Student: The target is a C-type lysozyme inhibitor domain-containing protein from Rhodobacterales, and the binder is a nanobody.

Target sequence: MRSKDLVLSAGLVLCAGVAMADEMPQMTPAPEVFHYVCDRGVGIDAVYTGTDDAPAAVIYAEGRLISMSQAVSASGARYAEAAGASGYEWWTKGDTATLSYFDANYGESVTLFAFCNVAE

Starting nanobody: ELQLVESGGGLVQAGGSLTVSCAASGFSVRIADLHWSRQAPGKERELVATITGAGFKYYADTVKGRFTISRDNAKNTLYLQMNSLKPEDTAMYYCARGEFDSDEFDYWGQGTQVTVSG

The two are predicted to dock like this:
């Protein structure tokens, strides 16, 4: 499409916009880190991000960062790594949470860490 | 003992602004799902705004853009800033604690009256 002048060569406009953005420091507060302690003393850290219309979470668990989007839930807030596929699920209800893994091959979730509470 | 105590209601002219507060005790507002509801005379209670433990905010269509829910973790207090007030906003305002997206909340305050004249 003749949008090659826009998309790929948008460096003209995008470069100017990017350069000006680098010269406008933002004093955005750092995201809050939630420190959870689960069964057997296992720690899981979470940062909640995204927008109010598209909530998301990044958690540190099992030696890695896990990026998740909010999914449908009956109560609380459920975050899933992969919609309709196998992956981690982080389900929060008030100050508690559960880490599970959904196995799409069996259509089942396995609880990995339960009774995660925000540490004070 | 868990308690929610609303304050800051009063009489305000249409187009004006008002902030109502809800002081919490017995639990931390930092990690709770908290809500403002209102009830006008002769009407059913209406959910107005929610802030989740993670900090995400939700509003009824009738107040979106005019009302802002927030909390101050240091004061353990929930707020509702109400701008561009209309007579239809006249109601008793209640704060509540309960799981996000639940039909029933487990703790309610006694309410604070907001009256919008004009």

How does this design sit on its target?

Tutor: All structures and binding effects here are computational predictions, not experimental results. Numbering runs sequentially along each chain, without an antibody scheme.

In CDR1, R30 forms a salt bridge with target E32, while I31 rests against target F34, D95 and V118 and shares a backbone hydrogen bond with D95. In CDR2, A54 meets target Y48, F56 lies across target Y48, T49, T51 and P55, and the K57 backbone bonds to target D52. In CDR3, E99 leans on target K93 and hydrogen-bonds to S75, and the F100 backbone pairs with that of target G76.

Student: What happens in the first trial, F56W?

Tutor: Predicted affinity is lower. Phenylalanine covers the target patch from Y48 to P55, whereas the tryptophan variant cannot be placed reliably. The larger ring system may fit that surface poorly, so F56 stays.

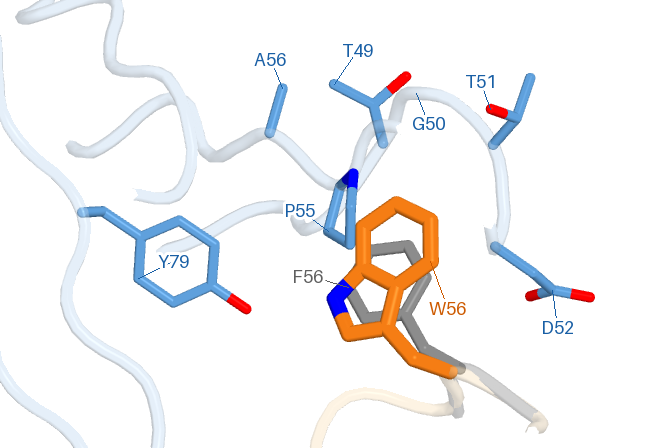
F56W laid onto the earlier pose near target T49, T51 and P55, with the old side chain gray, the new one orange and target residues blue. Throughout, dashed lines are the polar contacts of just the one model drawn; only those that persist from model to model count as bonds in the text.

Student: And I31P, in CDR1?

Tutor: It is predicted to destabilize the complex greatly. No dependable pose emerges. Proline lacks an amide hydrogen and constrains the loop, so it could disturb both the backbone bond to target D95 and the packing against F34 and V118.

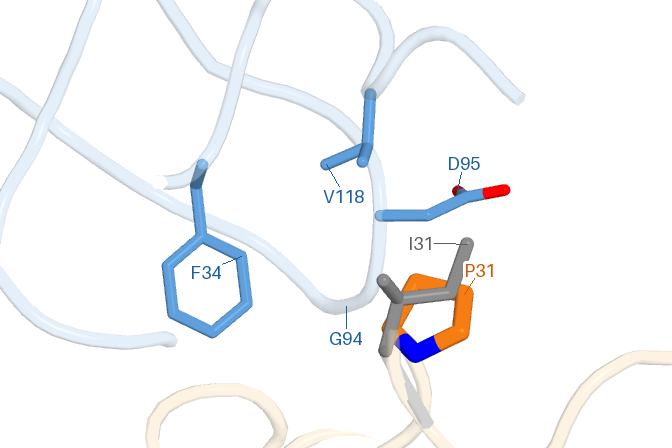
I31P laid onto the earlier pose, with target F34, D95 and V118.

Student: What about D33T, just along the chain?

Tutor: That substitution is expected to hurt. D33 only grazes target G94 in the starting design, yet with threonine the binding arrangement becomes uncertain. So faint a contact does not explain the loss.

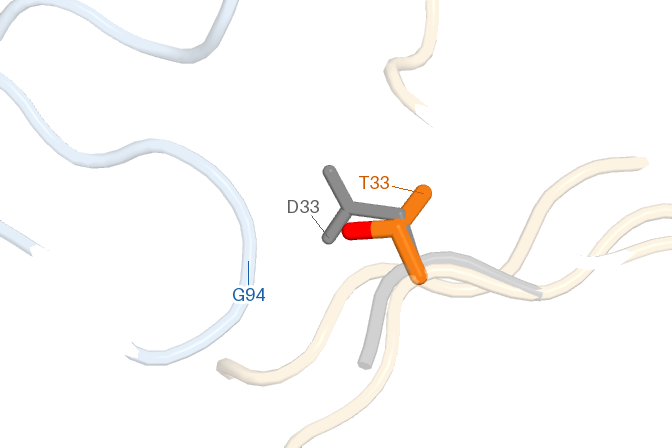
D33T beside target G94.

Student: How does D101G in CDR3 fare?

Tutor: It is predicted to be beneficial, and this variant becomes the current lead. Aspartate brushes target S73 and A74, and glycine is just as lightly engaged with A74 and S75. Removing a charge or freeing the backbone may help the loop settle, though the contacts show no clear cause.

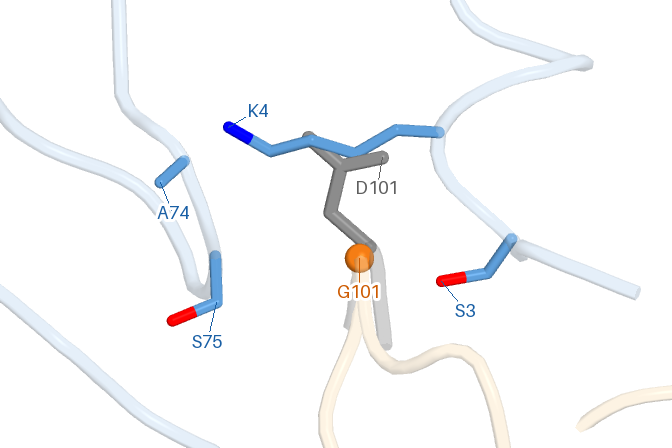
D101G near target A74 and S75, with the old binder laid onto the new pose.

Student: From there, what does F56L+G101S+D103Y do?

Tutor: The modelled interaction gets much weaker. The binder gives up the aromatic ring against target Y48 and P55 and the glycine near A74, while its D103 has no lasting contact to lose. The variant's placement is unresolved, and no single substitution can be blamed.

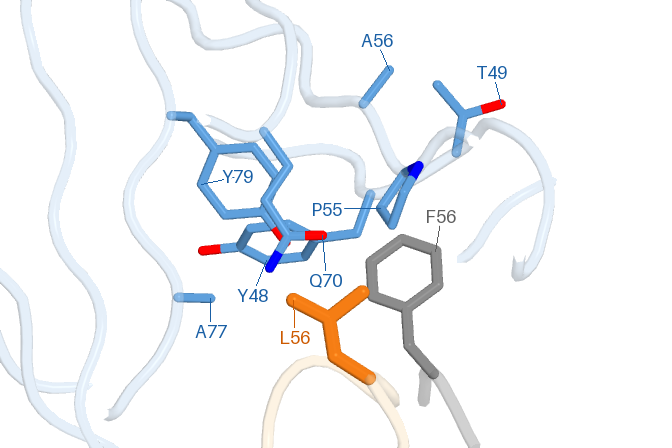
F56L with target Y48, T49 and P55.

Student: What if the only substitution is F100R?

Tutor: It is predicted to be deleterious. Both residues make the same backbone hydrogen bond with target G76, so the contacts leave the difference unexplained. A positively charged side chain may be less welcome here than a hydrophobic one.

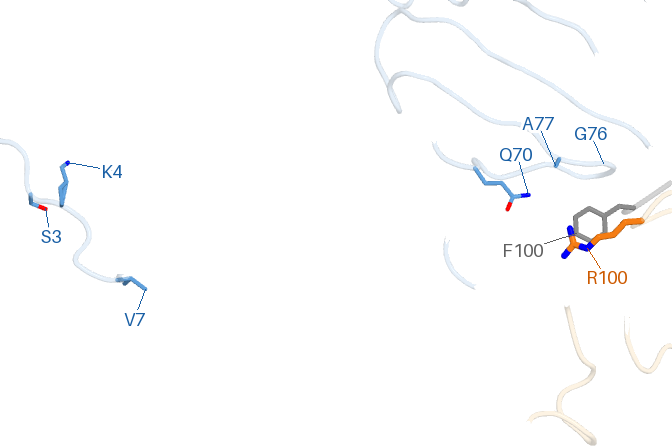
F100R with target Q70, G76 and A77.

Student: Back at position 33, how does D33S compare?

Tutor: Predicted affinity is far lower. In the current lead, D33 hydrogen-bonds to the backbone of target G94, and the serine variant finds no trustworthy pose. Since threonine also falls short, a small hydroxyl side chain probably cannot replace the reach or charge of the carboxylate.

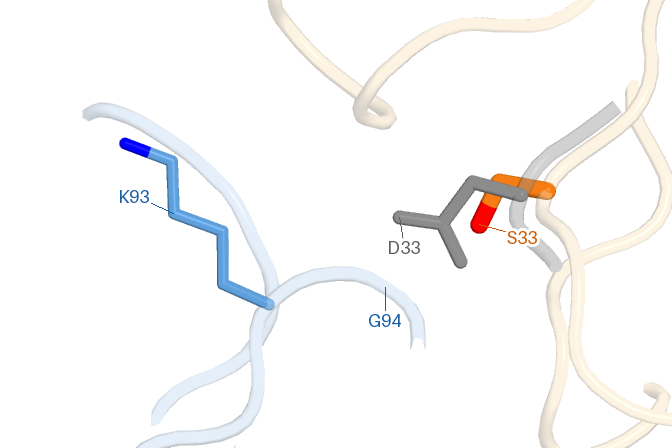
D33S beside target K93 and G94.

Student: And D103Y on its own?

Tutor: It is predicted to be neutral and is not kept. Neither residue holds a steady contact with the target. That suggests the loss with F56L+G101S+D103Y comes mainly from position 56, position 101 or both.

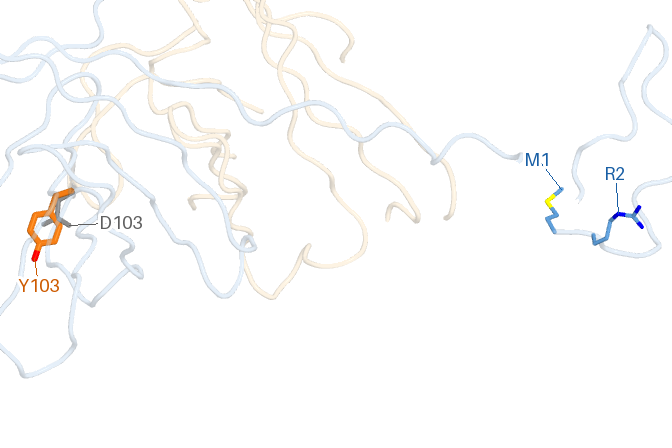
D103Y with target M1 and R2.

Student: What comes of A54W in CDR2?

Tutor: It is expected to hurt badly. Alanine sets its methyl group against target Y48, and with tryptophan the nanobody has no well-defined position. There is probably too little room for an indole ring.

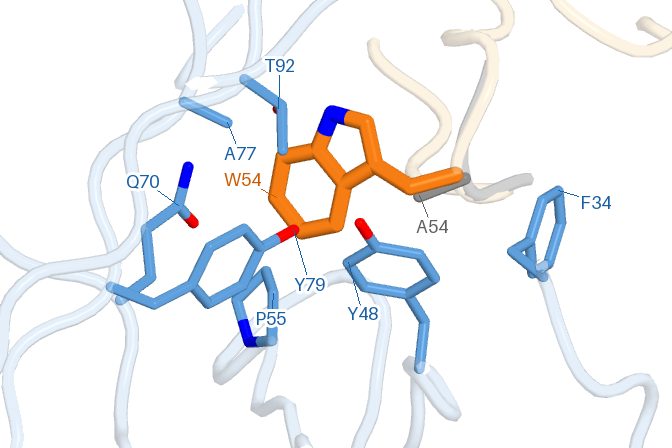
A54W laid onto the earlier pose, among target F34, Y48 and Y79.

Student: How about G53M+A54P+S102D?

Tutor: Together they are predicted to stabilize the complex, and all three join G101 in the current lead. Where G53 hardly reaches target F34, methionine nestles against F34, Y48, G94 and D95, plausibly filling space beside the aromatic rings. P54 keeps alanine's contact with target Y48. S102 has no stable partner, but D102 hydrogen-bonds to target S75, while binder E99 loses its own bond to that serine. This trial alone cannot divide the credit.

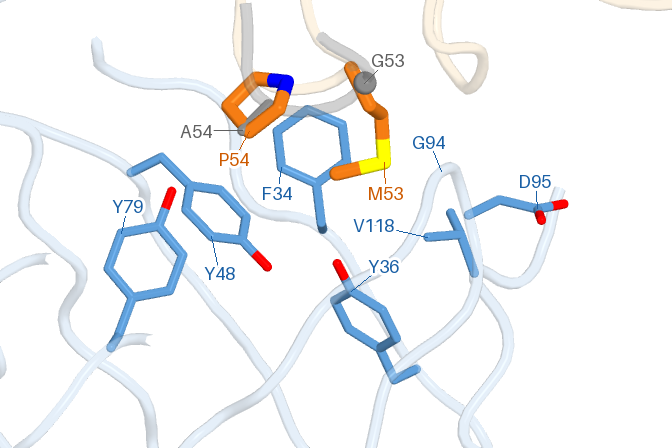
G53M+A54P with target F34, Y48, G94 and D95.

Student: What is the result of R30S+G55H+G101L?

Tutor: The combination is predicted to be strongly deleterious. Serine cannot reproduce the R30 salt bridge to target E32, and the glycines that skim target D52 and A74 acquire bulky side chains. Lost charge pairing, crowding or loop strain could each matter, but there is no reliable structure to tell them apart.

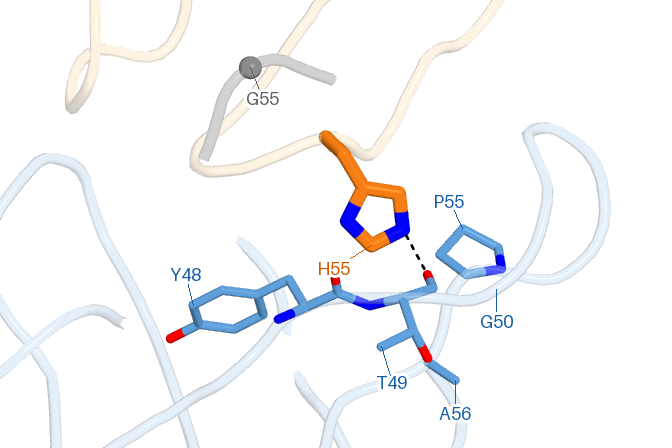
G55H with target Y48, T49 and P55.

Student: Suppose position 54 goes back, with P54A?

Tutor: Predicted affinity is essentially unchanged, and P54 stays. Either small residue sits against target Y48. The earlier gain therefore probably comes from M53, D102 or both.

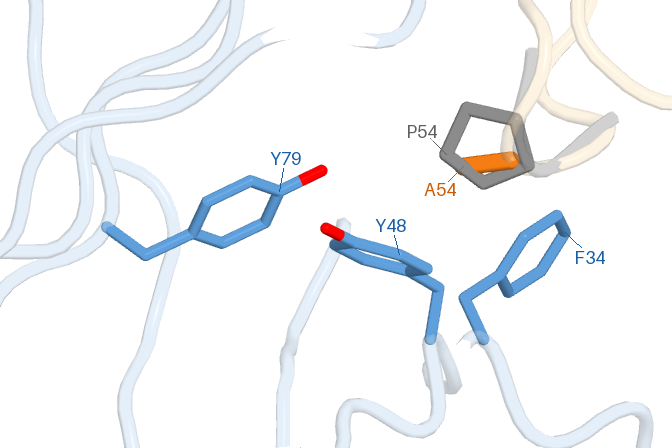
P54A with target F34, Y48 and Y79.

Student: And M53G+K57T+F100Y?

Tutor: The modelled interaction becomes far weaker, with no convincing pose. Removing the methionine from target F34 and Y48 is a plausible cause, since binder K57 and F100 make their bonds through the backbone. Still, none of these substitutions is isolated here.

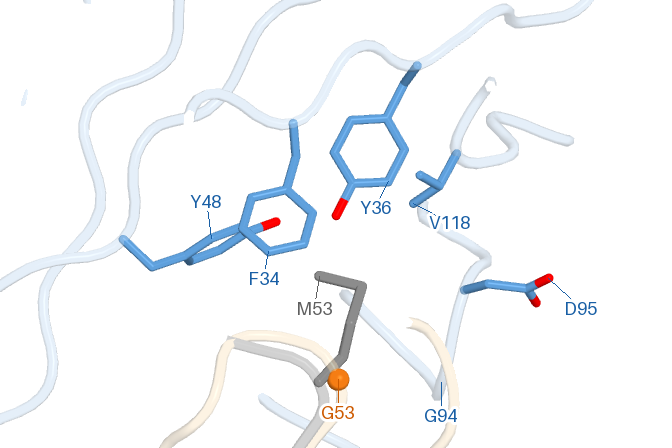
M53G with target F34, Y48, G94 and D95.

Student: What does F100L do?

Tutor: Predicted affinity is higher, so L100 enters the current lead. Its backbone bond with target G76 persists. Elsewhere, binder I31 recovers the backbone bond with target D95, which the preceding lead lacks, and R30 loses its packing against target E32 but keeps the salt bridge. Leucine may let the nanobody seat a little differently, although its own contacts do not show why.

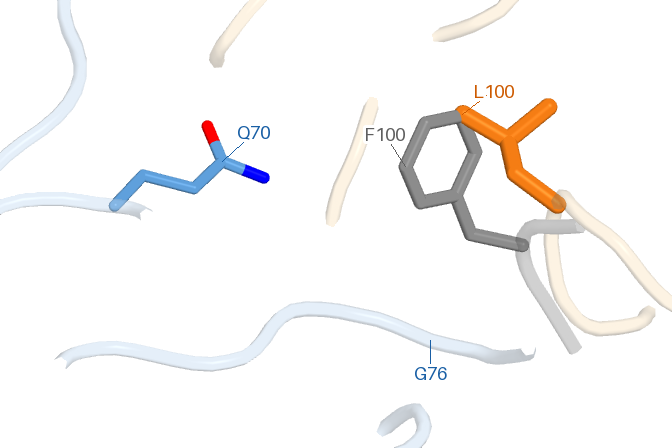
F100L with target Q70 and G76.

Student: How does Y58V turn out?

Tutor: It is expected neither to help nor to hurt, and Y58 is retained. Tyrosine makes only glancing contact with target D52, P55 and Q70, and valine makes none that lasts. This position appears peripheral.

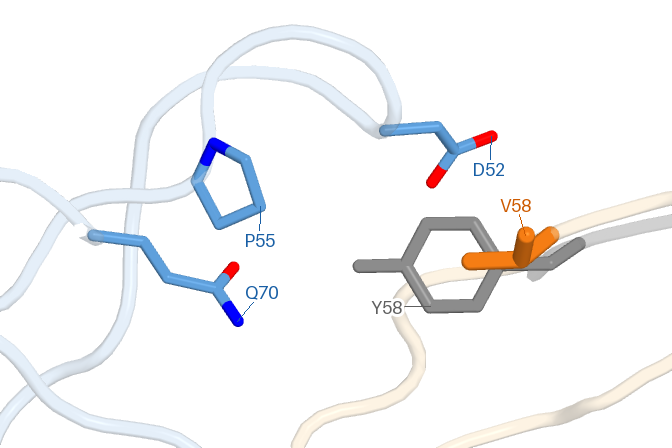
Y58V with target D52, P55 and Q70.

Student: What about R30Y+I31Y+L100T?

Tutor: That set is predicted to destabilize the complex severely. Y30 trades the salt bridge with target E32 for a faint touch. Y31 lies against target F34, V118 and E120 but lacks isoleucine's backbone bond to D95. Binder M53 shifts from target Y48 toward D95 and V118, while T100 keeps the bond to G76. The lost CDR1 bonds may outweigh the new packing, though threonine could contribute too.

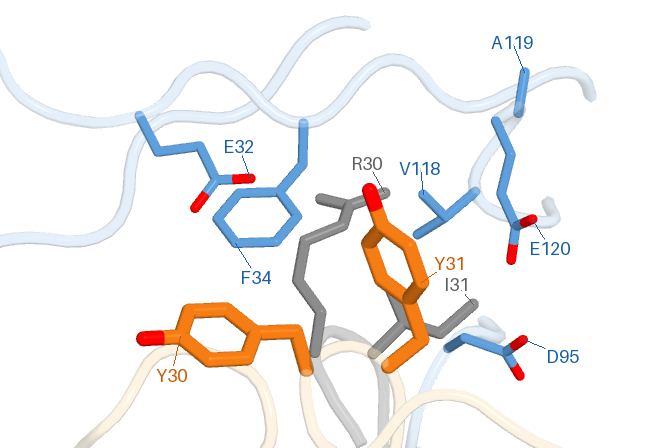
R30Y+I31Y with target E32, F34, D95, V118 and E120.

Student: And I31L+P54A+L100W?

Tutor: The modelled interaction gets weaker. L31 touches target V118 and E120 but lets go of D95. A54 still meets target Y48, and W100 still bonds to G76. Binder D33 and E99 both lose their hydrogen bonds to the target G94 backbone, and M53 again leaves Y48. As P54A alone is neutral, I31L or L100W is the likelier cause.

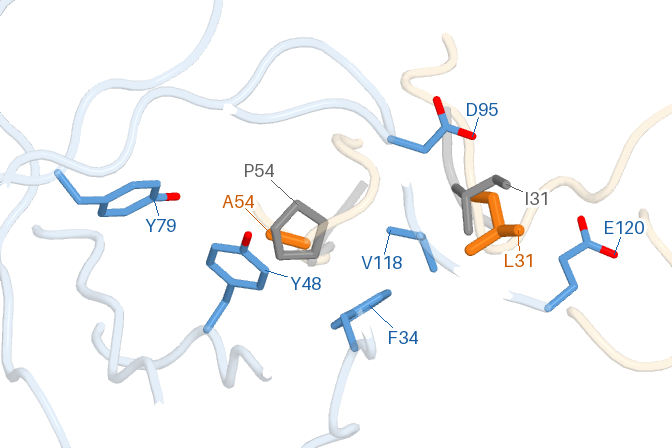
I31L+P54A with target Y48, D95, V118 and E120.

Student: What happens with S28K+D33Q+P54V?

Tutor: It is expected to hurt a great deal, and the pose becomes uncertain. In the current lead, S28 scarcely reaches target E120, D33 bonds to target G94, and P54 rests on target Y48. Losing the aspartate fits the other results at position 33, but the lysine or the branched valine may add to the cost.

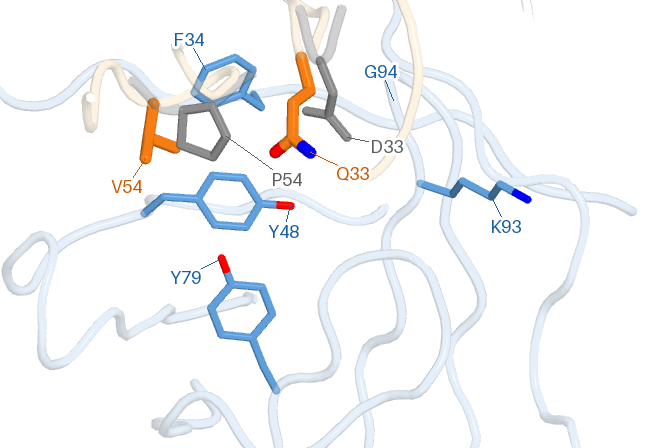
D33Q+P54V with target Y48, K93 and G94.

Student: Which design is best overall?

Tutor: The one carrying G53M+A54P+F100L+D101G+S102D. Its predicted binding is far better than that of the start, and its interface is modelled with confidence.

Its sequence is: ELQLVESGGGLVQAGGSLTVSCAASGFSVRIADLHWSRQAPGKERELVATITMPGFKYYADTVKGRFTISRDNAKNTLYLQMNSLKPEDTAMYYCARGELGDDEFDYWGQGTQVTVSG

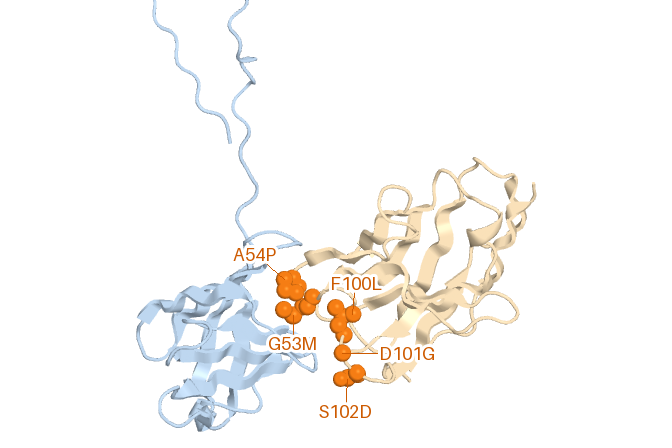
The whole final complex, with the target pale blue, the binder pale orange and side chains that differ from the start as orange spheres.

Student: So what does this target want from a binder?

Tutor: The predictions favor well-sized hydrophobic side chains around target F34 and Y48: methionine at binder position 53, a small alanine or proline at 54, and phenylalanine at 56. In CDR1, they favor R30 to pair with target E32, I31 for packing and a backbone bond at target D95, and D33 to reach the target G94 backbone, which binder E99 also engages. In CDR3, they prefer leucine at 100 beside target G76 and glycine at 101. D102 adds a bond to target S75, though its benefit is not separated from that of M53. Binder positions 58 and 103 tolerate the substitutions tried.

The predictions argue against tryptophan at 54 or 56, proline at 31, serine or threonine at 33, and arginine at 100. Combinations that give up the bonds to target E32, G94 or D95 also fare poorly, even when they add packing nearby.